Side-chain edits in a minibinder against a Psychrobacter CHC2 zinc finger domain-containing protein

The binder covered a three-part surface on its target, a CHC2 zinc finger domain-containing protein from Psychrobacter: the largely nonpolar face of the N-terminal helix, the loop that follows it, and a helical patch nearer the C-terminus. All structures and effects on binding described here were computed, and none was tested in the laboratory.

Target sequence: MADLIMDYLKKNKQRQASTHQGRLDKSRLPEPRNFYSAYGFTLKGSSGWQMVKCPFHDDAHASMGINRSHGGFKCHACGVSGDLIGFYMQYHQADFKSACNALNINKG

Starting binder, 75 residues: SYFKEFIKLLKENVDKPFEFQYVMYDYGGDYMADLYNLAMSAFAKENGVNPGDLTDEDMIRLAKILVEVLEKFEQ

Folding the sequences together gives this model.
Amino acid sequence: MADLIMDYLKKNKQRQASTHQGRLDKSRLPEPRNFYSAYGFTLKGSSGWQMVKCPFHDDAHASMGINRSHGGFKCHACGVSGDLIGFYMQYHQADFKSACNALNINKG
Amino acid sequence: SYFKEFIKLLKENVDKPFEFQYVMYDYGGDYMADLYNLAMSAFAKENGVNPGDLTDEDMIRLAKILVEVLEKFEQ
């Protein structure tokens, strides 16, 4: 692994100038209420954690918390967790780039 | 070049796999985005899974390797 990374870095050193202050805009992410409603979750209120059935395992109980403010999730039964981007990745089995494209958070 | 600041930001997030990933793709530009895709693909293959199936612990292990190599390269 380390040799693969080092070889890439050396062969592509001229591309180092492409590093920048950021080109994703997390403010374009949907509000947690709107995002989770597409998956059948009705969030009530605007703050704190709400427990729902986890869609990532056979959940007979409300084992997954969704934070109403920032949209993070954590299943206390199966252990999956993340932010809105992470939820999309897990639910759709998508990689990070695909999730960002689908969520339309690339700047111009 | 923001490369030194980028490495510092990665180190600050090494134990937070989704924030680390965000920094690699956003602040790293195409140089780091392509590296991260390459490294993720190779690491997932070694574990017999797709990149989306890597555990948080797997992602943290990969992040630590990336930071270690980047620091050596920068020196």
């Amino acid at each position: 692994m380390a040799d693969l990374i080092m070889d890439y870095l050396k062969k592509n050193k001229q591309r180092q100038a492409s590093t920048h202050q950021g080109r994703l805009d997390k403010s374009r992410l949907p509000e947690p209420r709107n995002f989770y409603s597409a998956y059948g979750f009705t969030l009530k209120g605007s703050s704190g954690w709400q427990m729902v059935k986890c869609p990532f395992h056979d959940d007979a109980h409300a084992s997954m918390g969704i934070n109403r403010s920032h949209g993070g999730f954590k299943c206390h039964a199966c252990g999956v967790s993340g932010d809105l981007i992470g939820f999309y990745m897990q639910y759709h089995q998508a990689d990070f780039k695909s999730a960002c494209n689908a969520l339309n958070i690339n700047k111009g | 070049s923001y490369f030194k600041e980028f490495i510092k930001l990665l180190k600050e997030n090494v134990d937070k796999p989704f924030e680390f990933q965000y920094v690699m793709y956003d602040y790293g530009g195409d140089y780091m985005a392509d590296l991260y895709n390459l490294a993720m693909s190779a690491f997932a293959k070694e574990n017999g899974v797709n990149p989306g199936d890597l555990t948080d612990e797997d992602m943290i292990r990969l992040a630590k390797i990336l930071v270690e190599v980047l620091e050596k390269f920068e020196q």

Binder helices 3 and 4 lay along the target's N-terminal helix, around I5, Y8 and L9. Helix 2 followed the target loop from H20 to L24 and reached F96, while helix 1 touched target Q16, H20 and Q21. Each trial edited the parent sequence, meaning the best binder up to that point, and was compared with it.

Trial 1. Y2->L and D34->Y were made together. Binder Y2 had rested against target H20 and Q21, and D34 had touched target Y8 and formed a salt bridge with R15. By the model, the variant was far less likely to bind. It could not be placed reliably on the target, so its contacts were unknown. Neutral tyrosine cannot form a salt bridge, which may have contributed, but the two effects were not separated.

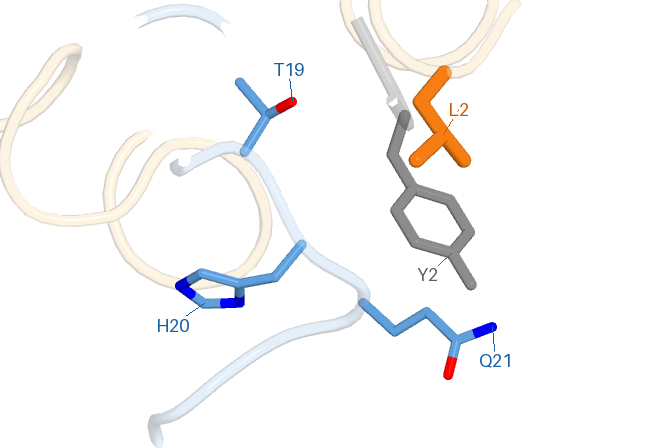
Y2->L is shown near target T19, H20 and Q21, overlaid on the parent's pose, with the old side chain gray, the new one orange and target residues blue. Only one of the repeated predictions is pictured each time, with dashes for its possible hydrogen bonds; some don't hold up in repeat predictions, and the text doesn't count them.

Trial 2. F3->D changed a helix 1 residue that touched target Q16. Y27->F changed a helix 2 residue that lay against target Q21 and G22 and shared a backbone hydrogen bond with H20. The pair was computed to be unfavorable, and the binding geometry was uncertain. The first edit exchanged a nonpolar ring for a charge and the second removed only a hydroxyl, but either could have caused the loss.

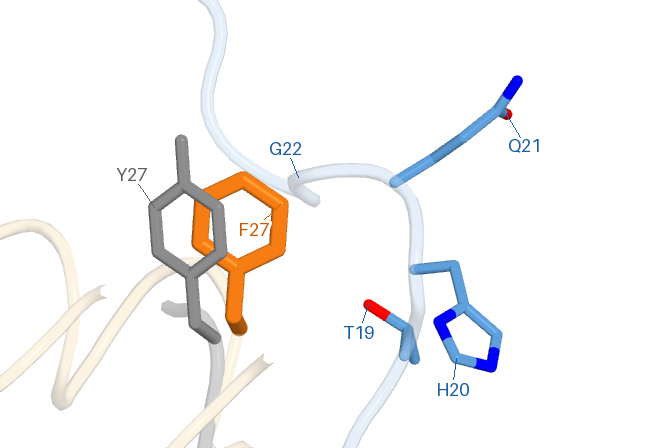
Y27->F is shown with target T19, H20, Q21 and G22.

Trial 3. F3->W enlarged the ring beside target Q16, and Y22->E replaced a ring that contacted target L24, K26 and F96. The result was inferior by the score. No dependable pose emerged. Glutamate could in principle pair with K26, but it offers little surface to leucine and phenylalanine, so lost packing was a plausible cause. The tryptophan may also have played a part.

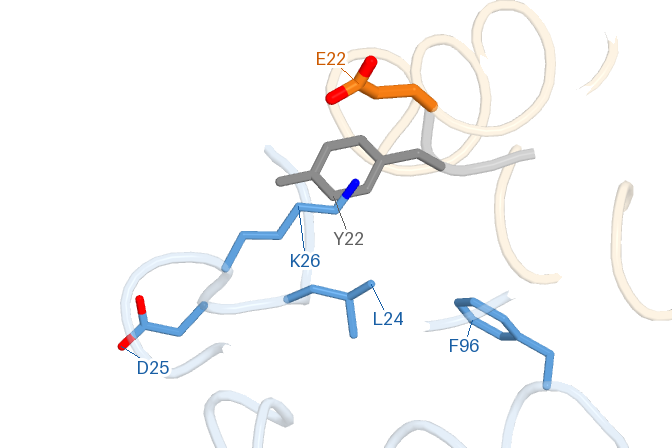
Y22->E is shown with target L24, D25, K26 and F96.

Trial 4. D26->R was made alone. Binder D26 had sat against target G22 and L24, with its side chain hydrogen-bonded to the backbone of R23 and L24 and its own backbone bonded to H20. The model rated this variant less likely to bind and did not settle on a placement. A short carboxylate is well suited to accepting hydrogen bonds from a loop's backbone amides, and arginine, a long donor, probably could not take over that role.

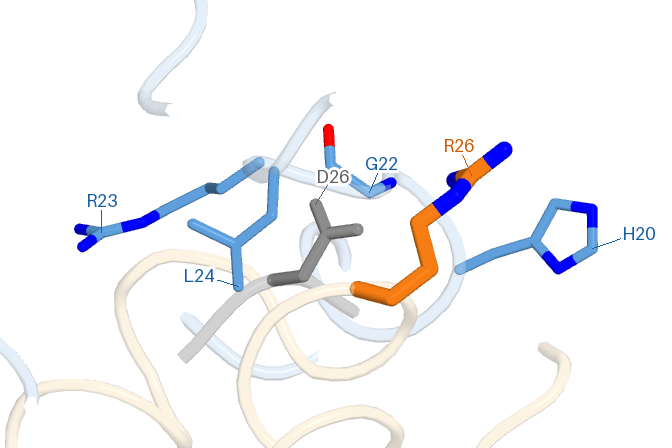
D26->R is shown with target H20, G22, R23 and L24.

Trial 5. F73->L altered the end of helix 4, where the ring had lain among target M6, L9, K10 and K13. This edit was computed to be strongly unfavorable, and no contacts could be assigned with confidence. Leucine is nonpolar too, so the result suggested that the broad, flat ring was needed to span the methionine, the leucine and the hydrocarbon stems of the lysines.

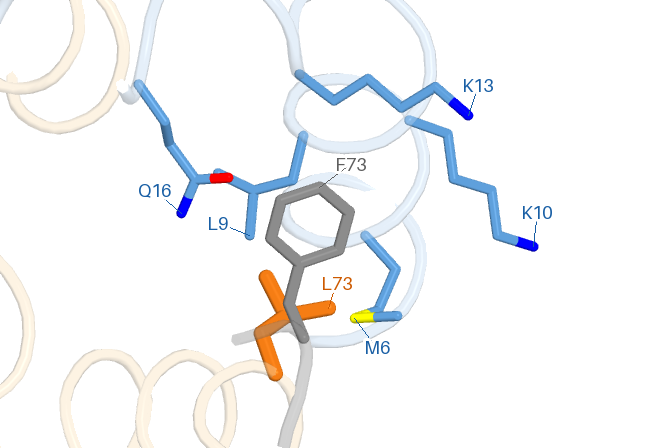
F73->L is shown with target M6, L9, K10, K13 and Q16.

Trial 6. L38->F and F43->N both fell in helix 3, where L38 had contacted target L4 and Y8, and F43 had contacted target M1. By the score, the variant was inferior to the parent sequence. Its position on the target was unresolved. A larger ring may have crowded L4 and Y8, or a polar amide may have covered the methionine poorly; the trial did not distinguish these possibilities.

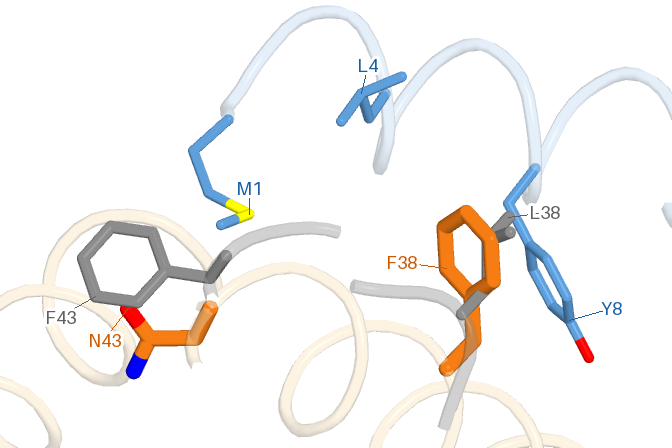
L38->F and F43->N are shown with target M1, L4 and Y8.

Trial 7. Y2->F removed the hydroxyl from the ring beside target H20 and Q21, and F6->N replaced a helix 1 residue with no consistent target contact. The variant was more likely to bind, by the model, and became the parent sequence with both edits retained. Binder F2 now rested on target T19, and N6 grazed Q21. Elsewhere, binder Y25 gained contacts with target L24, K97 and C100, while binder D30 lost its backbone hydrogen bond to target R15 and binder Y31 no longer packed against target L9. A small shift that seated helix 2 more fully may have explained the gain, although neither edit could be credited alone.

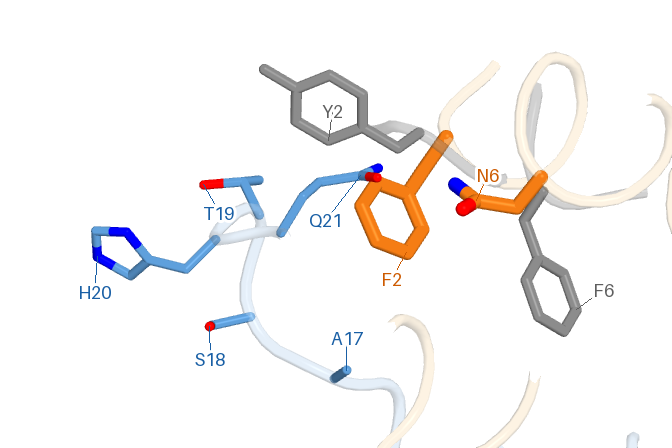
Y2->F and F6->N are shown with target A17, S18, T19, H20 and Q21.

Trial 8. D26->M was combined with F73->Y. In the new parent sequence, D26 touched target G22 and L24 and hydrogen-bonded to the backbone of R23 and L24, while F73 still met target M6, L9, K10 and K13. The combination was far inferior by the score and gave no trustworthy pose. Methionine lacks the carboxylate that held the loop, and tyrosine brings a hydroxyl to a mostly nonpolar contact, so both edits could have been costly.

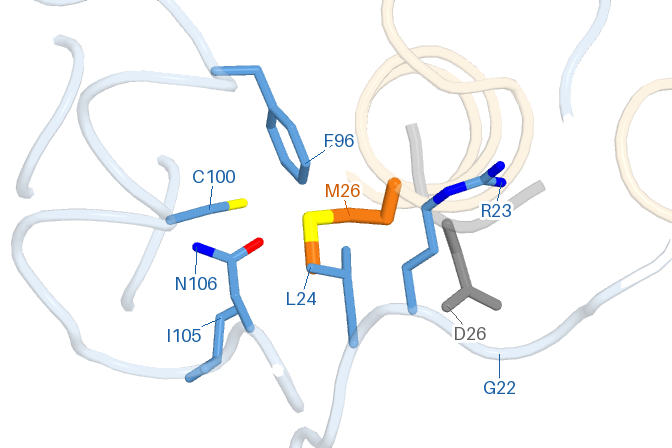
D26->M is shown overlaid on the parent's pose, with target G22, R23, L24, F96 and C100 among the residues drawn.

Trial 9. D26->K replaced the aspartate bonded to the backbone of target R23 and L24, and L66->I changed a helix 4 residue in contact with target I5. Together they were computed to be unfavorable. Binder K26 still touched target L24 and hydrogen-bonded to its backbone, but the contacts with G22 and R23 were gone. Binder I66 only brushed target I5. A looser hold on the loop, thinner packing on the helix, or both probably accounted for the decline.

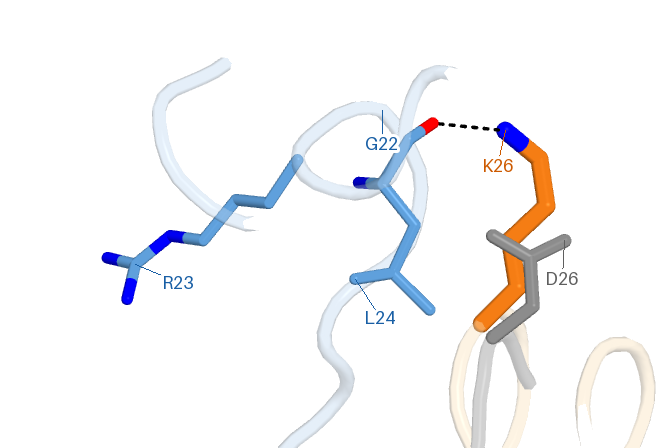
D26->K is shown with target G22, R23 and L24.

Trial 10. Y25->W enlarged a ring lying against target L24, F96, K97 and C100. D34->N neutralized the residue that touched target Y8 and paired with R15. By the model, binding became much less likely, and the arrangement of the complex was uncertain. The indole may have been too bulky for its site, and asparagine gave up the charge needed for the salt bridge. As in trial 1, the cost of changing D34 was not isolated.

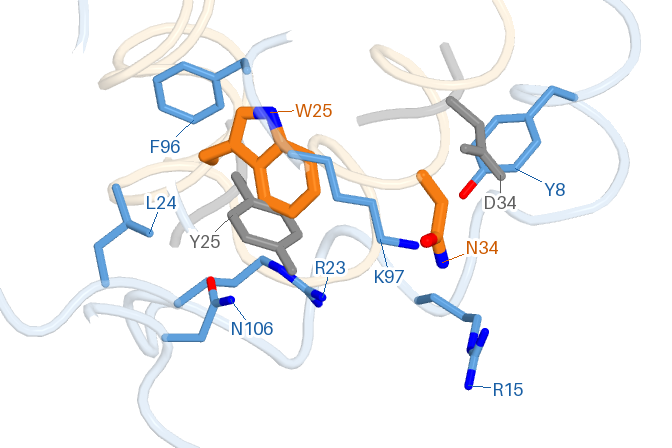
Y25->W and D34->N are shown with target Y8, R15, R23, L24, F96, K97 and N106.

Trial 11. Y22->V was the sole edit, at the helix 2 position that contacted target L24, K26 and F96. It proved far inferior by the score. The new contacts could not be determined. Valine is short and less suited to a helix, and it probably could not reach across the surface that tyrosine had covered. Loss of the ring would also fit the result with glutamate in trial 3.

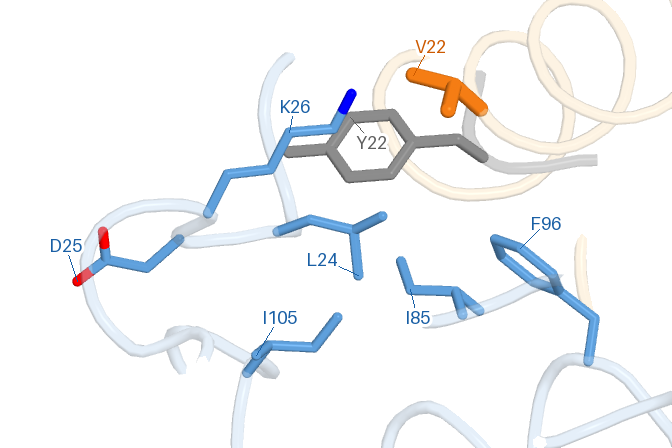
Y22->V is shown with target L24, D25, K26, I85, F96 and I105.

Trial 12. F2->W and F3->Y changed adjacent rings in helix 1, which had touched target T19 and Q16, respectively. The pair was computed to be highly unfavorable, leaving no reliable placement. Both positions remained aromatic, and their limited target contacts did not explain so large a loss.

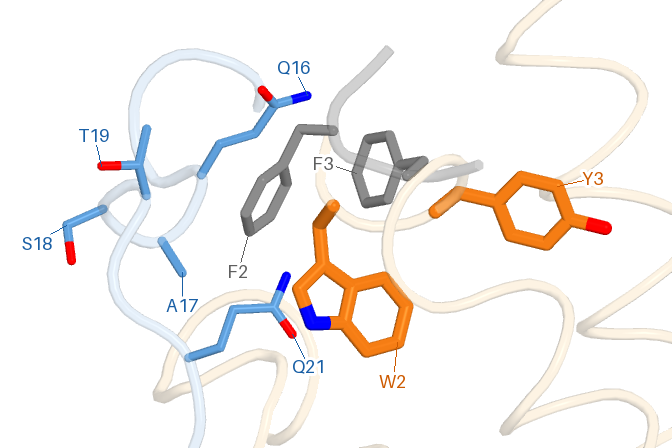
F2->W and F3->Y are shown overlaid on the parent's pose, with target Q16, A17, S18, T19 and Q21.

Trial 13. Q21->V and Y27->F were made in helix 2. Binder Q21 had leaned on target F96, and the backbone of binder Y27 had hydrogen-bonded to target R23. The model judged the variant far less likely to bind. Binder V21 kept the contact with target F96, but F27 only skimmed target H20 and R23, without the hydrogen bond. Binder N37 also lost a hydrogen bond to target D95. Since neither lost bond involved an edited side chain, the binder may have shifted on the target. Y27->F had also been part of trial 2, but neither trial tested it alone.

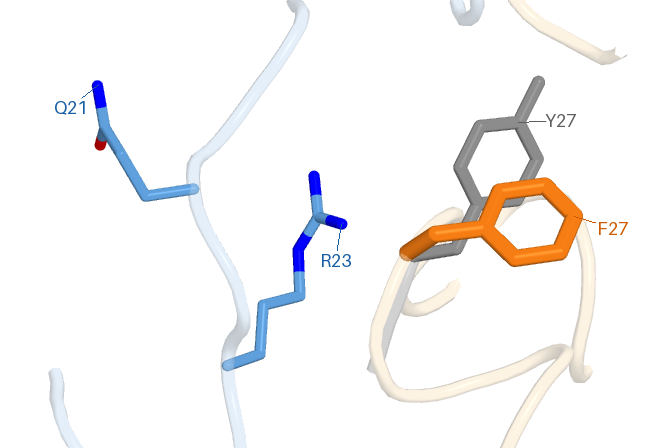
Y27->F is shown with target Q21 and R23.

Trial 14. F3->S removed the ring next to target Q16, and Y22->L put an aliphatic side chain where tyrosine had met target L24, K26 and F96. By the score, this variant was greatly inferior, and its pose remained undefined. The result agreed with a need for a ring at binder position 22, with nonpolar character alone being insufficient, although the serine could have shared the blame.

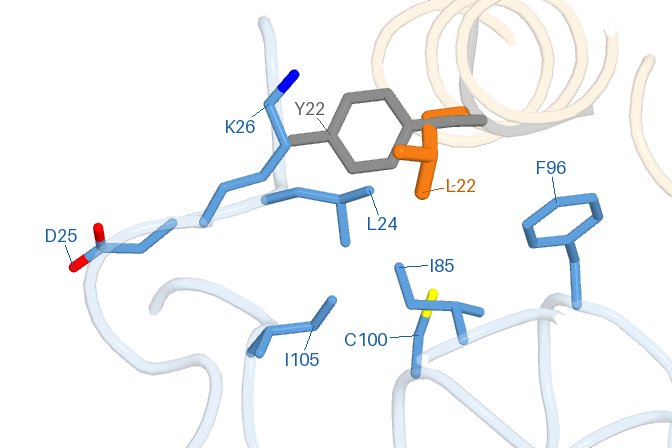
Y22->L is shown with target L24, D25, K26, I85, F96, C100 and I105.

Trial 15. D26->T alone replaced the aspartate that lay against target G22 and bonded to the backbone of R23 and L24. The edit was computed to be strongly unfavorable, and no firm picture of the complex resulted. Threonine is small and neutral, so excess length or positive charge could not explain every loss at this position. Arginine, methionine, lysine and threonine all lack the carboxylate, which pointed to its hydrogen bonds with the loop as the important feature.

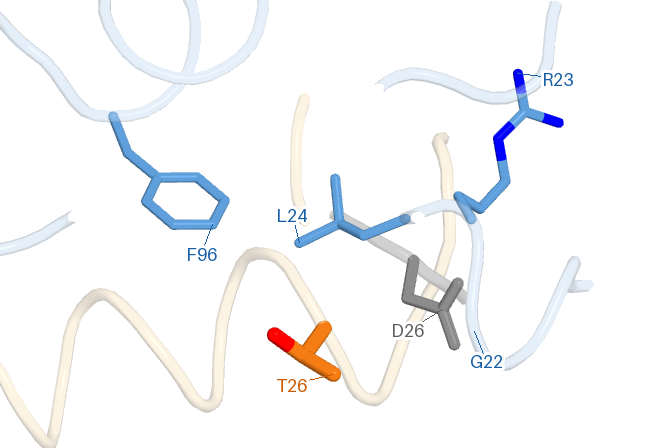
D26->T is shown with target G22, R23, L24 and F96.

Trial 16. F18->I replaced a helix 2 ring that had lain over target G82, G86 and M89. The variant was far superior by the score and became the parent sequence. Binder I18 kept the contacts with target G86 and M89 and exchanged G82 for I85, while binder Y27 gained packing against target H20. The compact, branched side chain probably fitted this nonpolar patch more closely than the ring had, and may have let helix 2 settle against the loop.

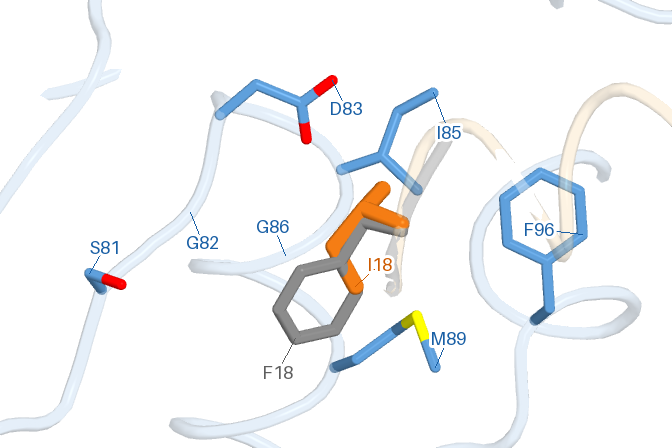
F18->I is shown with target S81, G82, D83, I85, G86, M89 and F96.

The best design overall came from trial 16 and carried Y2->F, F6->N and F18->I. By the model, it was far more likely to bind than the starting binder, and its interface was predicted with confidence.

Final sequence: SFFKENIKLLKENVDKPIEFQYVMYDYGGDYMADLYNLAMSAFAKENGVNPGDLTDEDMIRLAKILVEVLEKFEQ

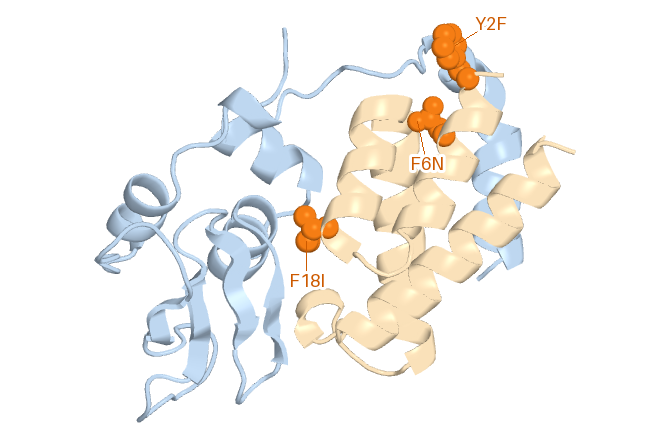
The whole final complex is shown with the target pale blue, the binder pale orange and the side chains that differ from the start as orange spheres.

Against the target's loop and helical patch, the predictions favored a branched aliphatic residue, isoleucine, at binder position 18 for target I85, G86 and M89. They favored a tyrosine ring at 22 for target L24, K26 and F96, and an aspartate at 26 for the backbone of target G22 to L24. Against the N-terminal helix, they favored phenylalanine at 73 for target M6, L9, K10 and K13. Each of these preferences was supported by an edit made alone.

Paired edits gave weaker support for adopting F2 with N6 and for keeping binder F3, Q21, Y25, Y27, L38, F43 and L66, as well as D34 opposite target R15. Binder Y31, L35, V69 and L70 also covered the N-terminal helix, and E19 and D30 paired with target K26 and K97, but these were never varied. The predictions argued most clearly against replacing the carboxylate at 26 or shrinking the rings at 22 and 73. They favored side chains matched to the local shape of the target: trading phenylalanine for an aliphatic residue was computed to be strongly unfavorable at 73 and strongly favorable at 18.